# Mutating a minibinder against a Planctomycetia phosphatase

The target was the catalytic domain of a dual specificity phosphatase from Planctomycetia.

Target sequence: MRRLPGCSLWLGHAGDARDVPALRAAGIEAVVELAIDEAPAALPRDLARGRFPLVDGAGNPPWLLRAAVDMVALSLRANVPTLVCCGAGMSRTPAVAGAAIAMVLGCSPDEALAIAVEGGPADVSPNLWRDLSVLLDGGTGDVPDSGLGP

Starting minibinder, 75 residues: RKLSAREKFALVQALNKIAKENPDGDEEKMREQAREVIKALLEQGGDADEILETLGRLDNPLIKKIAIEVLKELQ

Structure prediction before any mutation:
Amino acid sequence: MRRLPGCSLWLGHAGDARDVPALRAAGIEAVVELAIDEAPAALPRDLARGRFPLVDGAGNPPWLLRAAVDMVALSLRANVPTLVCCGAGMSRTPAVAGAAIAMVLGCSPDEALAIAVEGGPADVSPNLWRDLSVLLDGGTGDVPDSGLGP
Amino acid sequence: RKLSAREKFALVQALNKIAKENPDGDEEKMREQAREVIKALLEQGGDADEILETLGRLDNPLIKKIAIEVLKELQ
């Protein structure tokens, strides 16, 4: 797993969520699991956790995408050391992290994705990113001055 | 000069950390810590209007207020 520079967010794969000594050494307080195709990790009871079982591609329900993005955005705002992970950590992980950064900054989705993928391996599904970008643009009305919604 | 998305992100994350580390709302300590962060961006030529816009994105009302006041003091 890798820490995004200047923040408390860590990006990783399903194996990182299973490595409890490494989570402790990094000071992780929360784990966000994004892979429908991975079994839930056995996490200590004192770690906060969210599991949002996403497919790596199109067709995720908008509410599920929003819930995953909202949890990561809250961890950014509260400066909570958080691991975001999926199967390989190359698509769902940087996509959801990028969408959360865009929500927090009000910057373009593509600028935010560039932050999320910097310094690590990434092969983000174009269809997943399109669905997340639509979510950010169309909004549910929860982001009052992003310039993306009335 | 314009702030990059990376610089905006670093600013927001630094200020969110200050808010987390001062749960009792020690405004003097938060102000000194916020001053270090904002001063560094200004010294690197960061545009004050873009810094102000970025500070508007903060959720925590206390650190937002303090950071805006600090930005005004440093100009």

Every structure and binding effect described here was predicted by computation, not measured.

## 1. Lys20→Arg and Ile68→Met

Binder Lys20, on helix 1, lay against target Asn79 and hydrogen-bonded to its backbone, while Ile68, on helix 4, had no lasting target contact. With Lys20→Arg and Ile68→Met, the predicted interaction gained strength over the start, and this became the working design.

Arg20 kept the Asn79 contacts and added a salt bridge to target Glu29, whereas Met68 stayed off the interface. Arginine's broad guanidinium group can serve several partners at once, which may explain the gain, but neither mutation was tested alone.

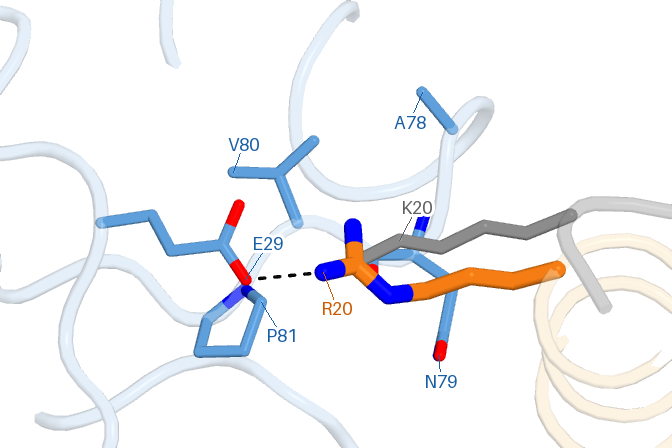
Lys20→Arg near target Glu29 and Asn79, with the old side chain gray, the new one orange and target residues blue. Here and below, any dashes link polar atoms that lie close in one sampled model; some don't hold up in repeat predictions, and the text doesn't count them.

## 2. Lys8→Gln

Lys8, on binder helix 1, only grazed target Leu105. Computationally, the binder carrying Lys8→Gln bound less favorably than the working design, so lysine stayed.

Gln8 settled against Leu105, but binder Val12 lost its contact with that leucine. Either this trade or the missing positive charge could have been responsible.

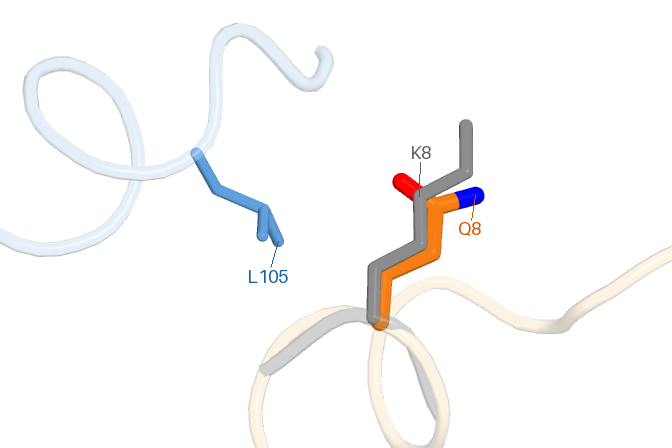
Lys8→Gln beside target Leu105.

## 3. Arg57→Asn

Arg57→Asn changed a helix 3 residue that rested on target Leu105 and hydrogen-bonded to its backbone. The predicted outcome was a decline in binding, and the mutation was dropped.

Asn57 hardly reached target Val104 and Leu105, and binder Asp59, in the nearby loop, lost its salt bridge to target Arg77. Asparagine can donate hydrogen bonds, but was probably too short to deliver them here.

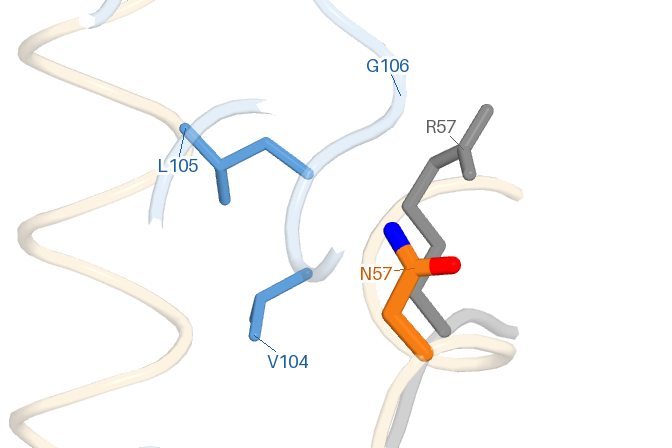
Arg57→Asn with target Val104, Leu105 and Gly106.

## 4. Asn16→Leu and Arg57→Ser

Binder Asn16, on helix 1, hydrogen-bonded to the backbone of target Leu76 and Arg77 and leaned on Arg77, while binder Arg57 held target Leu105. Built from the working design, the variant with Asn16→Leu and Arg57→Ser was the weaker predicted binder and was set aside.

Leu16 still touched Arg77, and Ser57 merely brushed target Val104. Both positions lost their hydrogen bonds to the target backbone, which apparently outweighed a new one from binder Gln13 to Leu76. The cost could not be divided between the mutations.

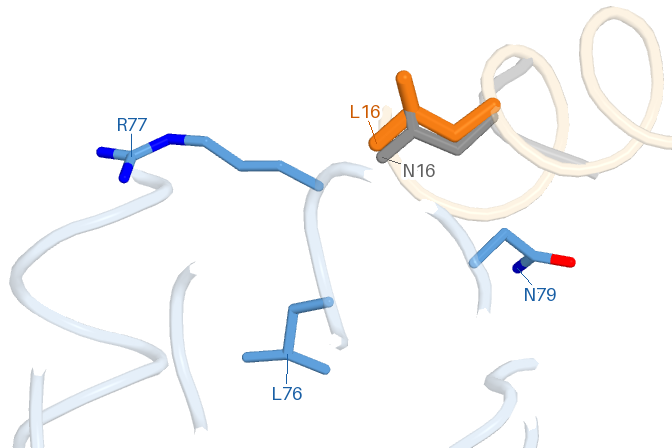
Asn16→Leu with target Leu76, Arg77 and Asn79.

## 5. Arg6→Trp

Arg6, early in binder helix 1, formed a salt bridge with target Glu118. For Arg6→Trp, the computed call was greatly weakened binding relative to the working design, and arginine was retained.

The variant could not be placed reliably on the target, so its contacts were unknown. Losing the charge pair while adding a bulky, rigid ring was a plausible cause.

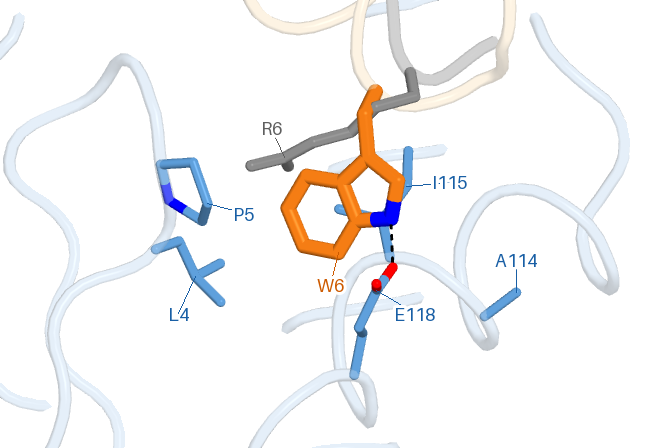
Arg6→Trp near target Pro5, Ile115 and Glu118.

## 6. Arg6→Met

Arg6→Met replaced the same partner of target Glu118 with a flexible, uncharged side chain. In the prediction, this variant seemed to bind less strongly than the working design, and it was not kept.

Met6 lay against target Ile115, but the salt bridge was gone, as was the contact between binder Ala5 and target Cys107. Hydrophobic packing appeared to be an incomplete substitute for the charge pair.

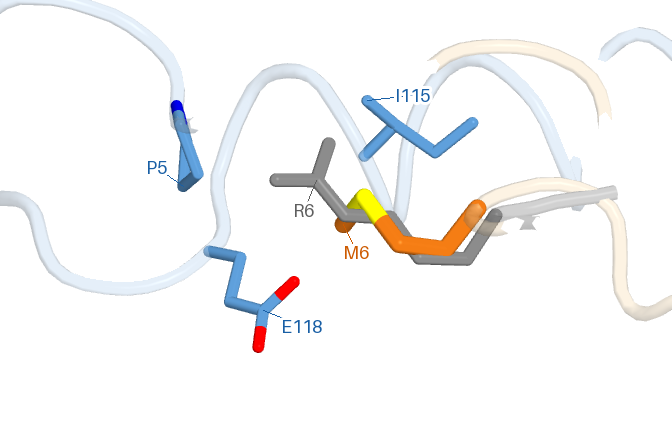
Arg6→Met with target Pro5, Ile115 and Glu118.

## 7. Lys8→Glu

Lys8→Glu reversed the charge of a binder residue that only skimmed target Leu105. The modelled interaction lost a great deal of strength against the working design, which stayed unchanged.

Glu8 skimmed Leu105 too, so direct contacts did not explain the drop. Together with the glutamine result, it suggested that positive charge mattered here, perhaps through longer-range attraction to acidic target residues or by steadying the binder's own fold.

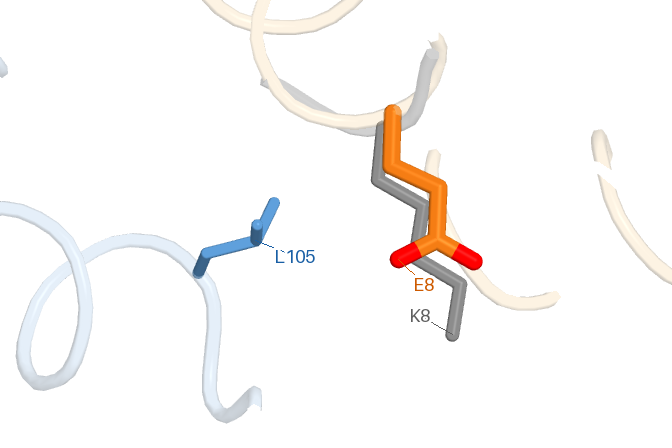
Lys8→Glu beside target Leu105.

## 8. Phe9→Leu

Phe9, on binder helix 1, sat in a hydrophobic patch formed by target Cys7, Leu76, Ile101, Leu105 and Ile115. The binder carrying Phe9→Leu was computed to bind more favorably than the working design and replaced it.

Leu9 kept all those contacts except Leu76. Binder Gln13, a helical turn away, gained hydrogen bonds to the side chain and backbone of target Ser8 and to the backbone of Leu76. The smaller leucine may have let the helix seat better while still covering the patch.

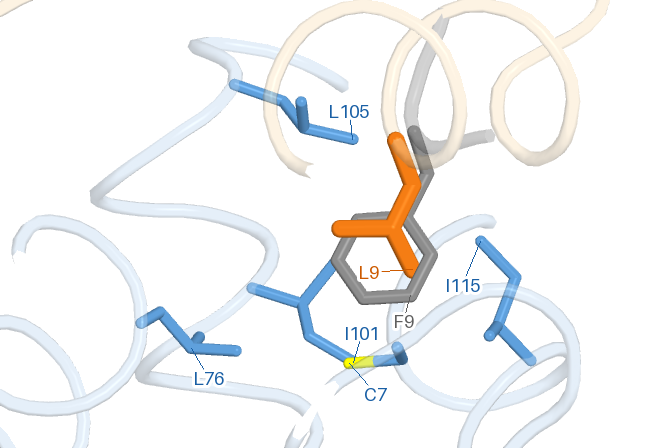
Phe9→Leu among target Cys7, Leu76, Ile101, Leu105 and Ile115.

## 9. Ala5→Leu and Arg6→Asp

Ala5→Leu and Arg6→Asp were made together on helix 1. Ala5 had lightly touched target Leu105, Cys107, Glu111 and Ile115, while Arg6 lay on Ile115 and paired with target Glu118. The predicted outcome was a steep decline in binding, and neither mutation was carried forward.

Leu5 made fuller contact with alanine's neighbors, but Asp6 put a negative charge near Glu118, and binder Leu9 lost target Ile101. Charge repulsion was the likelier cause given the other Arg6 replacements, although this design did not isolate it.

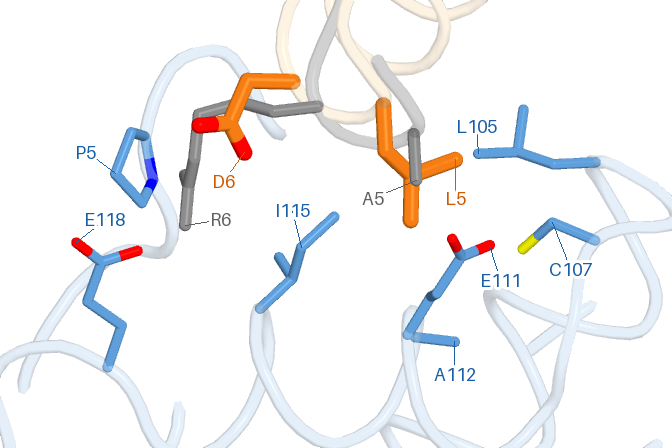
Ala5→Leu and Arg6→Asp with target Leu105, Cys107, Glu111, Ile115 and Glu118.

## 10. Lys72→Glu

Lys72, on binder helix 4, made no persistent contact with the target. The Lys72→Glu variant was predicted to be neither a stronger nor a weaker binder than the working design, and was not adopted.

Glu72 also stayed clear of the target, which probably explained why charge reversal was tolerated here.

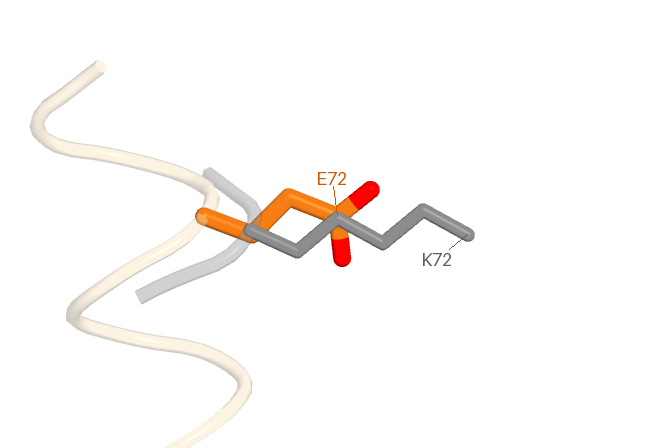
Lys72→Glu, with no target residue near enough to draw.

## 11. Ala5→Ile

Binder Ala5 made only glancing contact with target Leu105, Cys107, Glu111 and Ile115. For Ala5→Ile, the computed binding call was essentially unchanged relative to the working design, so alanine remained.

Ile5 fitted against Cys107, Glu111 and Ile115. The position seemed to have room for a larger hydrophobic side chain without rewarding the extra contact.

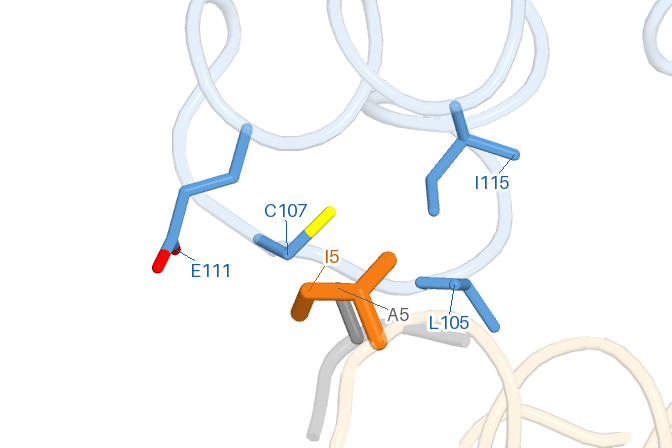
Ala5→Ile with target Leu105, Cys107, Glu111 and Ile115.

## 12. Gln13→Met

Gln13, in the middle of binder helix 1, touched target Cys7 and hydrogen-bonded to target Ser8, Asn79 and the Leu76 backbone. The Gln13→Met variant appeared, by prediction, to bind more strongly than the working design and took its place.

Met13 nestled against Cys7, Leu76 and Asn79 without those hydrogen bonds, and binder Arg57 lost its bond to the target Leu105 backbone. A polar group must shed water to enter an interface, so glutamine's bonds may have yielded less than burying a flexible, nonpolar side chain did.

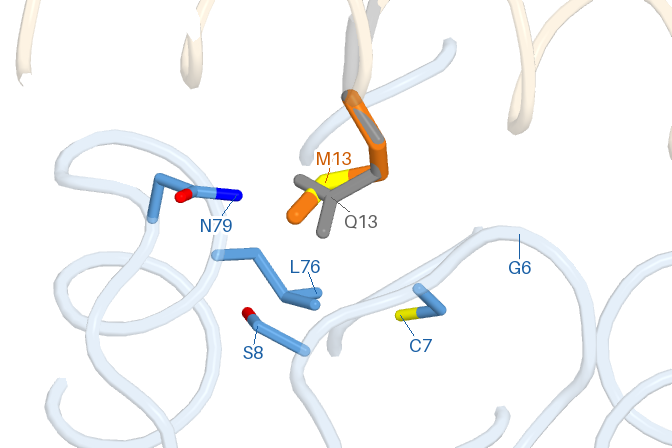
Gln13→Met among target Cys7, Ser8, Leu76 and Asn79.

## 13. Lys8→Gln with Leu9 and Met13 in place

Lys8→Gln was repeated in the updated working design, where binder Lys8 now rested on target Leu105. The predicted interaction lost much strength, and the mutation was discarded.

Gln8 also rested on Leu105. Binder Met13 gained contact with target Gly6, and binder Arg57 swapped a backbone hydrogen bond from target Val104 to Leu105. These small shifts did not account for so large a loss, leaving charge as a possible reason.

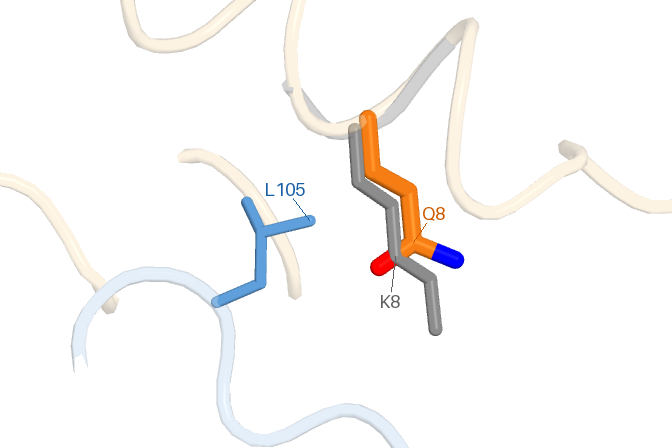
Lys8→Gln next to target Leu105.

## 14. Met13→Tyr

Binder Met13 lay among target Cys7, Leu76 and Asn79. Computationally, the binder carrying Met13→Tyr bound far less favorably than the working design, and methionine was kept.

Tyr13 hydrogen-bonded to target Arg3 and touched target Gly6, Cys7 and Asn79, but no longer Leu76. Although binder Arg57 regained its bond to target Leu105, binder Val12, Asn16 and Lys17 lost their packing against target Leu105, Arg77 and Asn79, respectively. The rigid ring probably pushed helix 1 out of its seat.

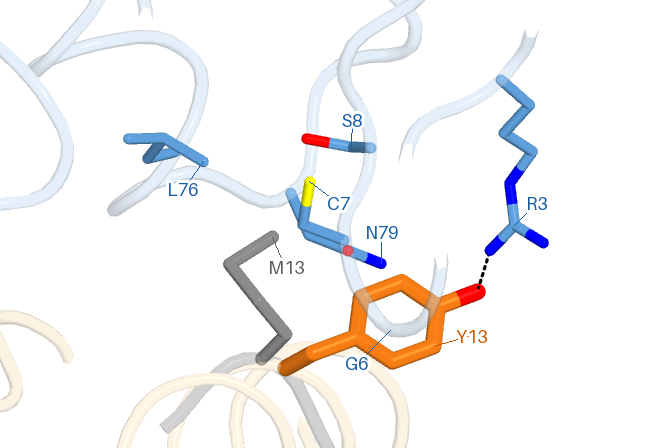
Met13→Tyr with target Arg3, Gly6, Cys7, Leu76 and Asn79.

## 15. Ala10→Asn

Ala10→Asn altered a helix 1 residue that just brushed target Gly6. The predicted outcome was no appreciable change in binding, and the working design kept alanine.

Asn10 grazed target Pro5 and Gly6. Binder Arg6 gained a hydrogen bond to the Pro5 backbone, and binder Arg57 gained one to the target Leu105 backbone, along with contact to target Gly106. Position 10 seemed peripheral, and the added contacts brought no evident benefit.

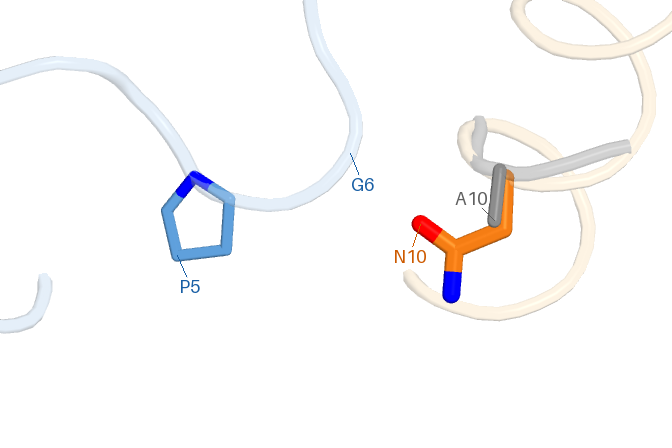
Ala10→Asn near target Pro5 and Gly6.

## 16. Lys8→Gln and Leu71→Ala

Binder Lys8 lay on target Leu105, while Leu71, on helix 4, had no stable target contact. The variant with Lys8→Gln and Leu71→Ala was modelled as a weaker binder than the working design and was not retained.

Gln8 kept the Leu105 contact and Ala71 remained off the interface. Binder Leu9 lost Leu105, and binder Arg57 traded backbone hydrogen bonds to target Met103 and Val104 for one to Leu105. The decline agreed with the other Lys8 replacements, while the part played by Ala71 was unclear.

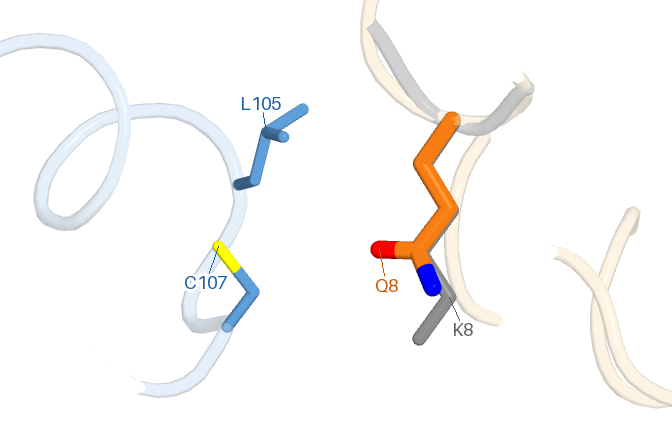
Lys8→Gln with target Leu105 and Cys107.

## The best design and what the predictions favored

Design 12 was the best overall, with far stronger predicted binding than the start and a confidently modelled interface. It carried Phe9→Leu, Gln13→Met, Lys20→Arg and Ile68→Met.

Final sequence: RKLSAREKLALVMALNKIARENPDGDEEKMREQAREVIKALLEQGGDADEILETLGRLDNPLIKKIAMEVLKELQ

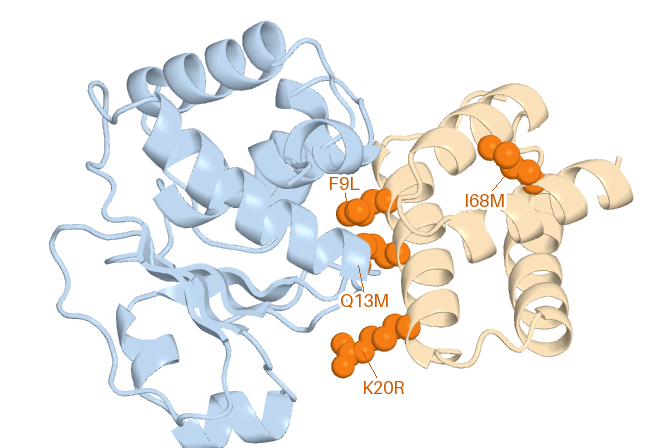
The whole final complex, with the target pale blue, the binder pale orange and side chains that differ from the start as orange spheres.

Binder helix 1 carried most of the interface. At its center, the predictions favored medium-sized, nonaromatic hydrophobic side chains: leucine at 9, against target Cys7, Ile101, Leu105 and Ile115, and methionine at 13, against target Cys7, Leu76 and Asn79. Binder Val12 and Lys17, never varied, added packing on Leu105 and Asn79, respectively.

Around that center, they favored long, positively charged side chains. Binder Arg6 paired with target Glu118, and binder Arg20, introduced only alongside Met68, paired with target Glu29. Binder Lys8 outperformed its replacements despite showing no salt bridge to the target. From helix 3, Arg57 reached the backbone of target Met103 and Val104. Binder Asn16 similarly bonded to the backbone of target Leu76 and Arg77, though its value was never isolated.

The predictions argued against removing or reversing the charge at binder positions 6 and 8, shortening 57, or placing aromatic rings at 6, 9 or 13. Extra bulk at 5 or 10 and charge reversal at 72 made little difference. Overall, they favored a snug hydrophobic center flanked by positive charges and by donors able to reach the target's backbone.